Side-chain swaps in a nanobody against human RPUSD3

The binding site on human mitochondrial mRNA pseudouridine synthase RPUSD3 mixes acidic, basic and nonpolar side chains across helices, strands and loops. A binder must fit this uneven surface while compensating for the water it strips from polar groups. All structures here are computed, and every outcome is an assessment of a modelled interface rather than a measurement.

Target sequence: LGVRPVPEDAGFGTEARHQRQPRGSCQRSGPLGDQPFAGLLPKNLSREELVDALRAAVVDRKGPLVTLNKPQGLPVTGKPGELTLFSVLPELSQSLGLREQELQVVRASGKESSGLVLLSSCPQTASRLQKYFTHARRAQRPTATYCAVTDGIPAASEGKIQAALKLEHIDGVNLTVPVKAPSRKDILEGVKKTLSHFRVVATGSGCALVQLQPLTVFSSQLQVHMVLQLCPVLGDHMYSARVGTVLGQRFLLPAENNKPQRQVLDEALLRRLHLTPSQAAQLPLHLHLHRLLLPGTRARDTPVELLAPLPPYFSRTLQCLGLRLQ

Starting nanobody (VHH) sequence: EVQLVESGGGLVKPGGSLRLSCAASGMTFSRYAAAWFRQAPGKEREFVSAISNNGDTDYARSVKGRFTISRDNAKNSLYLQMNSLRAEDTAVYYCAAEFGLDEFHDAHEYEYWGQGTLVTVSS

Predicted structure:
Amino acid sequence: LGVRPVPEDAGFGTEARHQRQPRGSCQRSGPLGDQPFAGLLPKNLSREELVDALRAAVVDRKGPLVTLNKPQGLPVTGKPGELTLFSVLPELSQSLGLREQELQVVRASGKESSGLVLLSSCPQTASRLQKYFTHARRAQRPTATYCAVTDGIPAASEGKIQAALKLEHIDGVNLTVPVKAPSRKDILEGVKKTLSHFRVVATGSGCALVQLQPLTVFSSQLQVHMVLQLCPVLGDHMYSARVGTVLGQRFLLPAENNKPQRQVLDEALLRRLHLTPSQAAQLPLHLHLHRLLLPGTRARDTPVELLAPLPPYFSRTLQCLGLRLQ
Amino acid sequence: EVQLVESGGGLVKPGGSLRLSCAASGMTFSRYAAAWFRQAPGKEREFVSAISNNGDTDYARSVKGRFTISRDNAKNSLYLQMNSLRAEDTAVYYCAAEFGLDEFHDAHEYEYWGQGTLVTVSS
């Protein structure tokens, strides 16, 4: 996949309906397999190995812009000494022949998600694109489309998810917490109204392939938005425990009483994915920044669409569940 | 009303040091990420350093090892200790704060800004 012009429509694209696929075969992890999901970063990755992986993850280069397909689990920023995308940008810049120009992060998927990261070696270009993205969000014009696999099928085939969110520090972890009916004090103390659009592309095996377009910026907002729909993202080991089941019906549980836990999938879903419960506890988050729209680089150029291919583990899940991106 | 007020700018010789302060009011500062940005004449505003609500820090390559960001949540204050100053550090320095960010380097994601304090590095 690469870059192609997009004439005018910045929405979900031209897909008119979702379709189900017959149950496909997928490879079962063998009894001796210690890595059930292909395409993840190794746990003991060296700095040099990370630079090599990121160089291989470049999906587009245009003028000062470098576009990566970021692997799941790689933080963009972090503590001093921590191995992050930001920490290795000098080495990446050198390996790409950009001399000592400083690469800046223009737009990025978060640590737990995979997909597009946009970098620039030109500060003016970075500033112009950052302004473009901010203006688009404030105008409720989406520029980013994530793909997600959800445990559960949203009741509507498309819609908007609105939630007031805050960041709480609980047991040494920052967690995103929905706030019902926020007070003026809550808003002054950093509670933010968030908004995303979603569209169900396909359903199968009690799961959905969902496209998500955030119109706001807030930590983990898409994961929490899907929890609020009782359809947690597959591999969400931070927020999925907030969805409980009583007598076959799903309910929201209070965030303060439901701290992060490894996601628990029912036996039917485990069988469809060919996973043991131990393997399912290691599921990567199935949230991928798939598509990003950019303005043209010249006045006469059409808008540019950037695409990042789905990670191998994501594609395996789709195959196992009979889901297909149309 | 939320306000951020910078202070501590001034004229300093190359190789010198300066400490910038930013006082926050009207917010529970400890819940916000905070950052320093700078803008040199004729240039775009650029990221200098950030500190998360948990104390995690980041630095632009051009200042790493020379500048230190810190915060004092009891005083609702953000600081930037600038050492080994160079002529190219001459700029207006801005304090910024925002809640809920995953990435701290994009100036356009910050809602709250100070008015800036001028740092001039010249012999």

Numbering is sequential along each chain and follows no antibody scheme. In the starting model, the nanobody's CDR3 makes the most extensive contact, supported by CDR1, CDR2 and parts of the framework. Each variant is built on and compared with the baseline, the best design up to that point.

1. N54T+E111D is predicted to strengthen binding. In CDR2, N54 hydrogen-bonds to target H169, whereas T54 rests against that histidine. In CDR3, E111 only grazes target K192, while the shorter D111 forms a salt bridge with R138 on a target helix. Binder D56 and F104 also gain contacts with target G78 and T77, respectively. The new charge pair is a plausible source of the gain, but the effects of the two swaps cannot be separated here. Both enter the baseline.

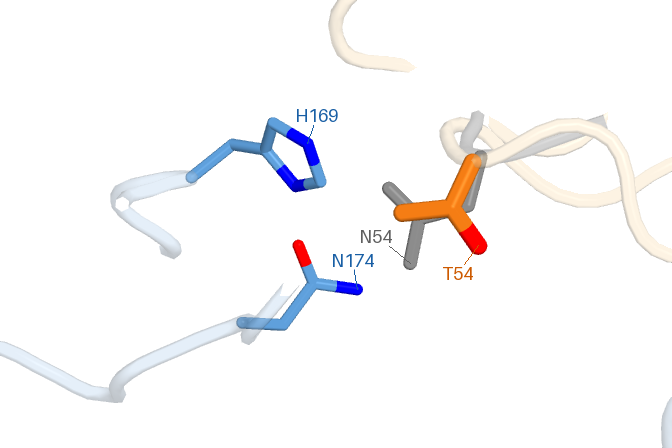
The N54T swap beside target H169 and N174, with the old side chain in gray, the new one in orange and target residues in blue. These views use one predicted model apiece and draw its polar contacts as dashes; the discussion ignores those that don't recur across predictions.

2. H108W gives a large predicted loss. H108 in CDR3 lies along a target helix, touching S127, Q130, K131 and T134. Tryptophan keeps Q130, reaches target R107, F133 and V217, and makes backbone-mediated hydrogen bonds with V106, T134 and R137. Contacts also shift far from the swap: CDR1 gains packing against target E189, while binder N53 loses its hydrogen bond to target N174. The bulky indole may fit only by displacing the nanobody, so its added contacts need not mean a better interface. H108 stays.

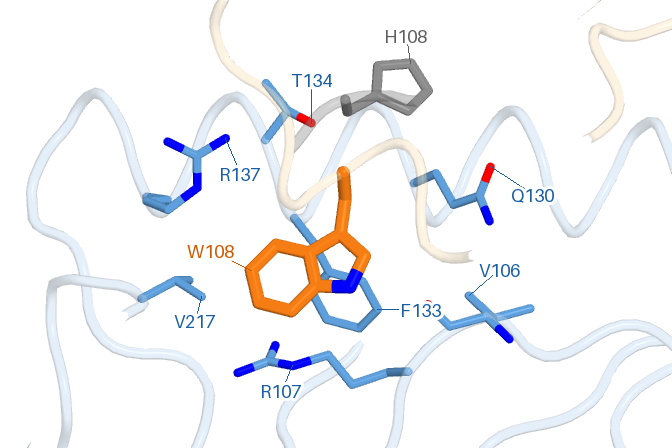
The H108W swap among target V106, R107, Q130, F133, T134, R137 and V217.

3. D111W is predicted to be strongly deleterious. It replaces the CDR3 carboxylate that pairs with target R138 with a large, uncharged ring system. The variant has no reliable modelled placement, so its contacts cannot be interpreted. Lost charge pairing and added bulk may both contribute, and the baseline keeps D111.

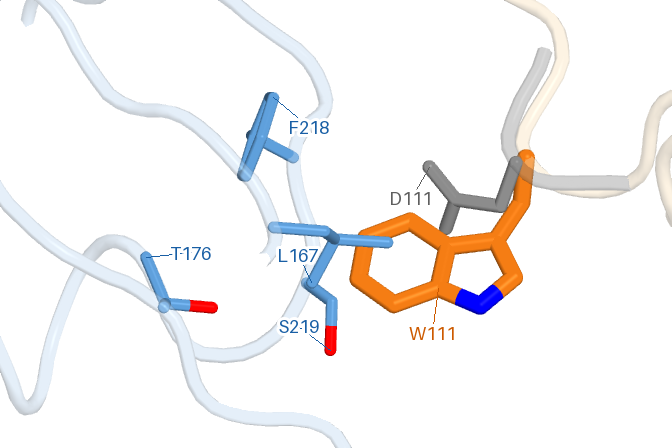
The D111W swap, with the old binder laid onto the new pose, near target L167, T176, F218 and S219.

4. H108I is predicted to weaken binding sharply. Isoleucine puts a branched hydrocarbon where the flat, polar imidazole meets target S127, Q130, K131 and T134. This polar helix face plausibly suits histidine better, although the modelled complex is too uncertain to show what isoleucine does there. The swap is not kept.

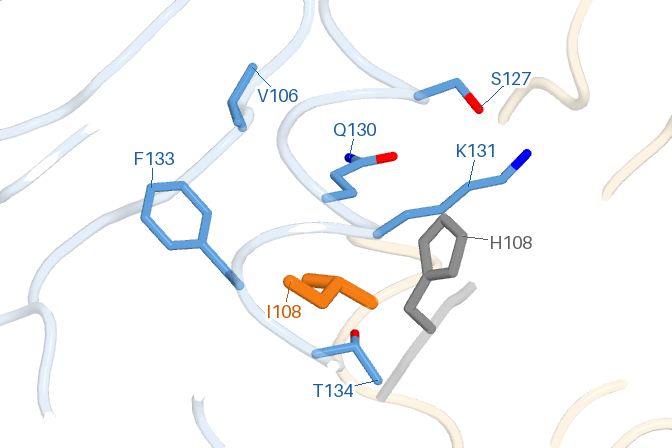
The H108I swap with target V106, S127, Q130, K131, F133 and T134.

5. For T54N+H108D, the prediction is a large loss. The baseline residues touch target H169 and the helix around Q130, respectively, and the variant yields no dependable binding geometry. Because T54N restores a residue that the starting complex accommodates, and the other swaps of H108 also fare badly, aspartate is the likelier cause. The pair does not isolate it, however. Neither swap is carried forward.

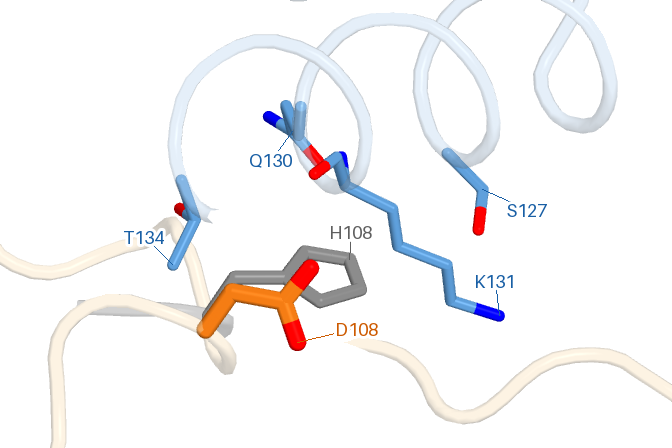
The H108D swap alongside target S127, Q130, K131 and T134.

6. H105Y is predicted to be beneficial. H105 in CDR3 contacts target F86; tyrosine retains that contact and extends to V105 on a target strand. Binder E103 also gains a hydrogen bond to target T77, although binder F47 parts from target F86, and binder D56 from target G78 and K79. The larger aromatic ring probably covers this nonpolar patch more fully. Y105 joins the baseline.

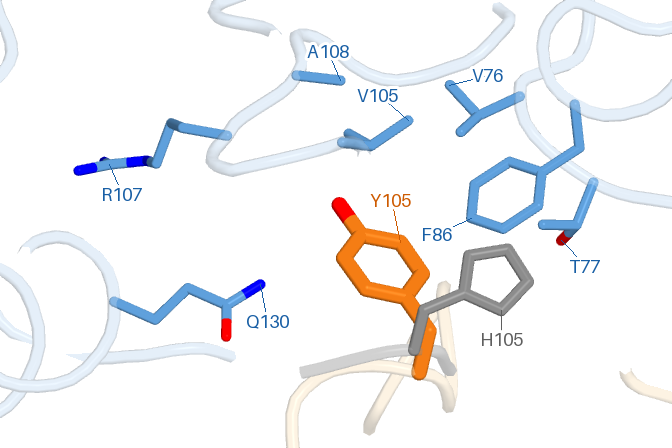
The H105Y swap amid target V76, T77, F86, V105, R107, A108 and Q130.

7. T28N is predicted to be neutral. Both residues hydrogen-bond from CDR1 to target E189, and asparagine adds some packing against it. Elsewhere, binder R31 and R61 gain salt bridges to target E168 and E100, respectively, while CDR3 loses contacts with target K192, F86 and V217. These changes may offset one another, and either small polar side chain seems adequate. The baseline retains T28.

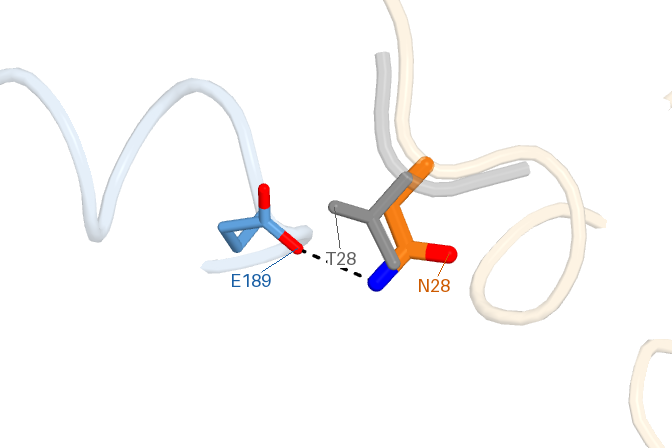
The T28N swap next to target E189.

8. E103M brings a severe predicted loss. E103 in CDR3 sits against V76 and hydrogen-bonds to T77, both in a target loop. Methionine has similar reach but no carboxylate, which suggests that polar character matters here. That remains an inference, since the variant cannot be placed on the target with confidence. E103 is retained.

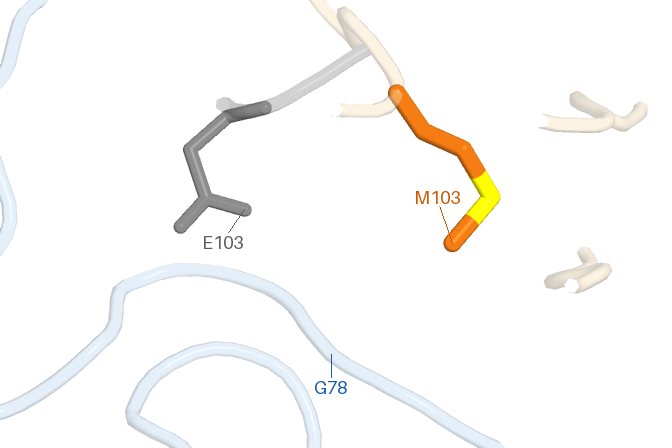
The E103M swap near target G78, with the old binder superimposed on the new pose.

9. F99V yields a predicted gain. F99 in CDR3 touches target G190 and makes a backbone hydrogen bond with target K192. Valine loses that bond but nestles against both residues, and binder R31 gains a salt bridge to target E168. A compact, β-branched side chain may let this part of the interface settle more closely than a phenyl ring allows. V99 becomes part of the baseline.

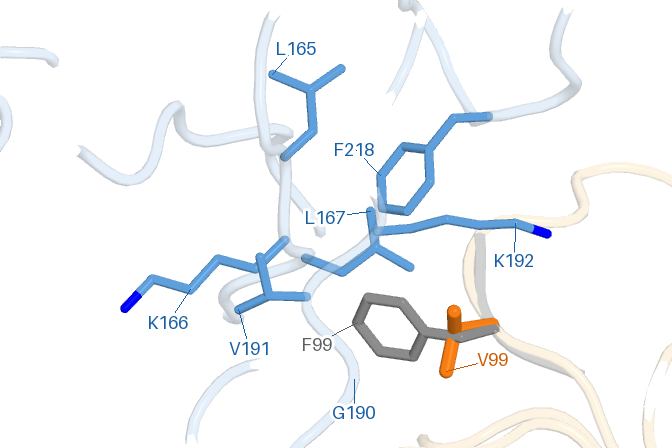
The F99V swap surrounded by target L165, K166, L167, G190, V191, K192 and F218.

10. Y105F leaves predicted binding essentially unchanged. Without the hydroxyl, the ring still meets target V105 but loses target F86. Among other shifts, target T77 loses its hydrogen bond with binder E103 and gains a backbone-mediated one with binder D102. The benefit of tyrosine over histidine therefore seems to come mainly from its six-membered ring. Y105 remains in the baseline.

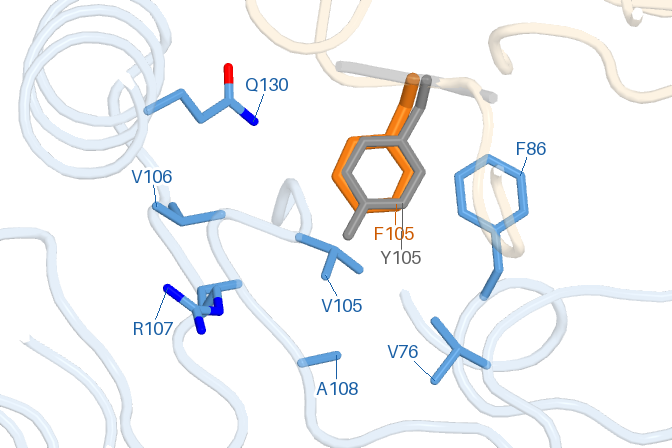
The Y105F swap with target V76, F86, V105, V106, R107, A108 and Q130.

11. N53F is predicted to strengthen binding. In the baseline, N53 in CDR2 only brushes target L167 and N174. Phenylalanine lies across L167, E168, H169 and N174, and binder H108 gains a backbone hydrogen bond with target T134. The ring probably fills underused space, where leucine and the carbon portions of polar side chains offer a packing surface. F53 is carried forward.

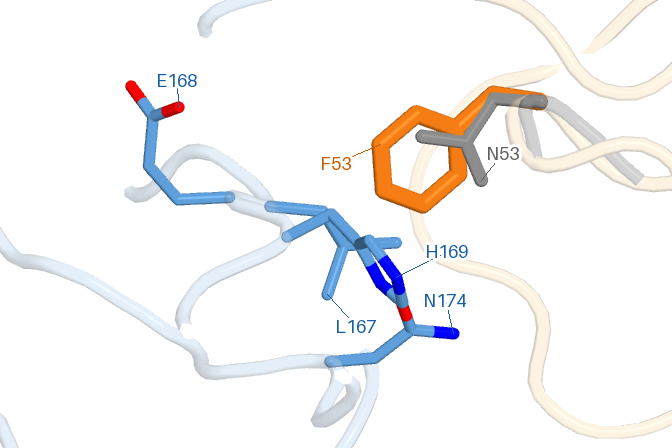
The N53F swap facing target L167, E168, H169 and N174.

12. With D111Q, the predicted effect is neutral. The salt bridge to target R138 disappears, and glutamine finds no consistent partner. Target F86 exchanges its contact with binder Y105 for one with binder R61, and binder R31 approaches the like-charged target K166. The bridge thus appears dispensable, so its removal alone is unlikely to explain the large predicted loss with tryptophan. The baseline keeps D111.

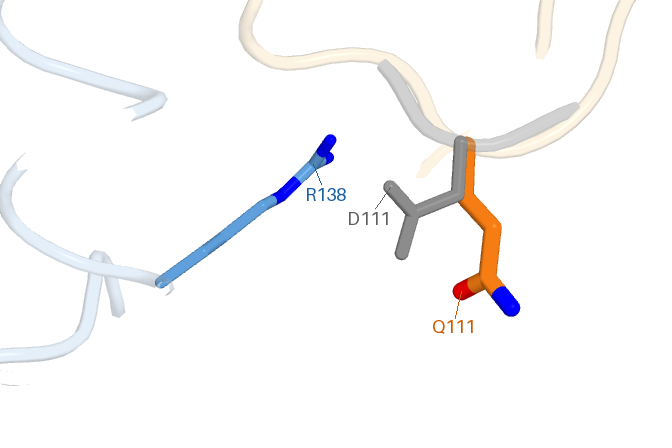
The D111Q swap and target R138.

13. V99T produces no appreciable change in predicted binding. Threonine has nearly the shape of valine and touches the same target residues, G190 and K192. Binder Y32 gains contacts with target I187 and L188, while binder E44 and Y105 lose packing against target S127 and F86, respectively. Size and branching seem to matter more than polarity at position 99. V99 stays.

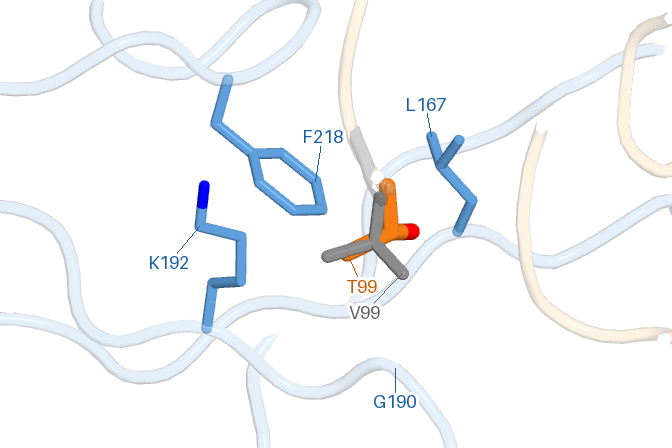
The V99T swap near target L167, G190, K192 and F218.

14. D111A is predicted to be deleterious. Like glutamine, alanine loses the bridge to target R138 and has no stable contact of its own. Binder F53, E103 and Y105 also lose some packing, although binder D56 and E109 gain polar contacts. The local contacts do not explain why alanine fares worse than glutamine; a polar side chain may better support the loop's conformation or hydration. D111 is retained.

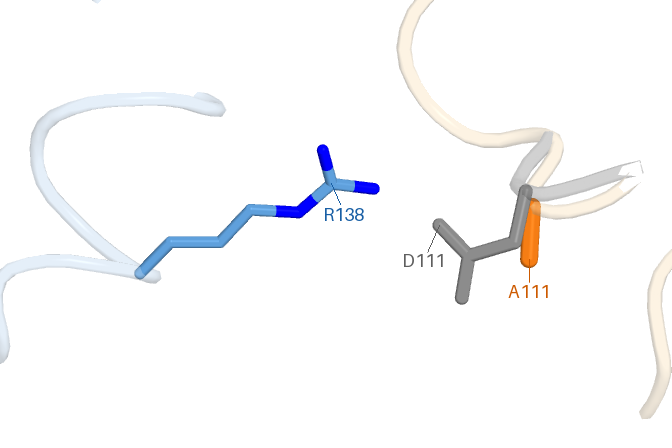
The D111A swap beside target R138.

The best design overall is variant 11, which carries N53F+N54T+F99V+H105Y+E111D. It shows a large predicted gain over the start, and its interface is modelled with confidence.

Final sequence: EVQLVESGGGLVKPGGSLRLSCAASGMTFSRYAAAWFRQAPGKEREFVSAISFTGDTDYARSVKGRFTISRDNAKNSLYLQMNSLRAEDTAVYYCAAEVGLDEFYDAHEYDYWGQGTLVTVSS

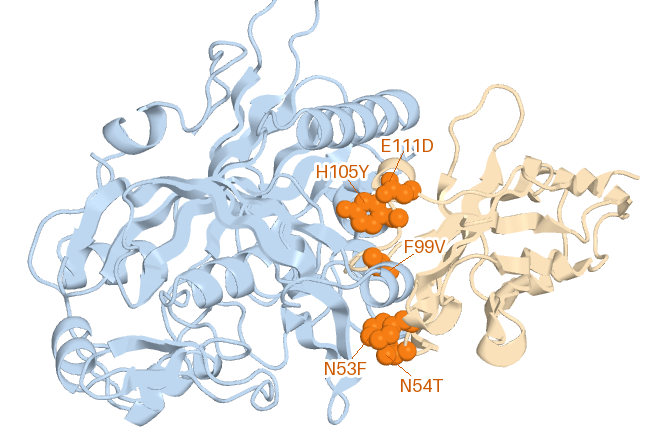
The whole final complex, with the target in pale blue, the binder in pale orange and side chains that differ from the start as orange spheres.

Against this target, the predictions favor an interface centred on CDR3, with histidine at binder position 108 along the polar helix and glutamate at 103 beside target V76 and T77. They prefer tyrosine or phenylalanine at 105 to reach target V105, and compact valine or threonine at 99 against target G190 and K192. Position 111 does best with a polar residue, either aspartate, which pairs with target R138, or glutamine.

Outside CDR3, the models favor phenylalanine at 53 over target L167 to H169 and accept threonine or asparagine at 28. Threonine at 54 is compatible but is never tested alone. The salt bridge from binder E98 to target K192 and the hydrogen bonds from binder G100 and D102 to target S219 appear in both the starting and final models, though no variant probes them. The predictions argue against tryptophan, isoleucine and probably aspartate at 108, methionine at 103, a bulky ring at 99, and alanine or especially tryptophan at 111.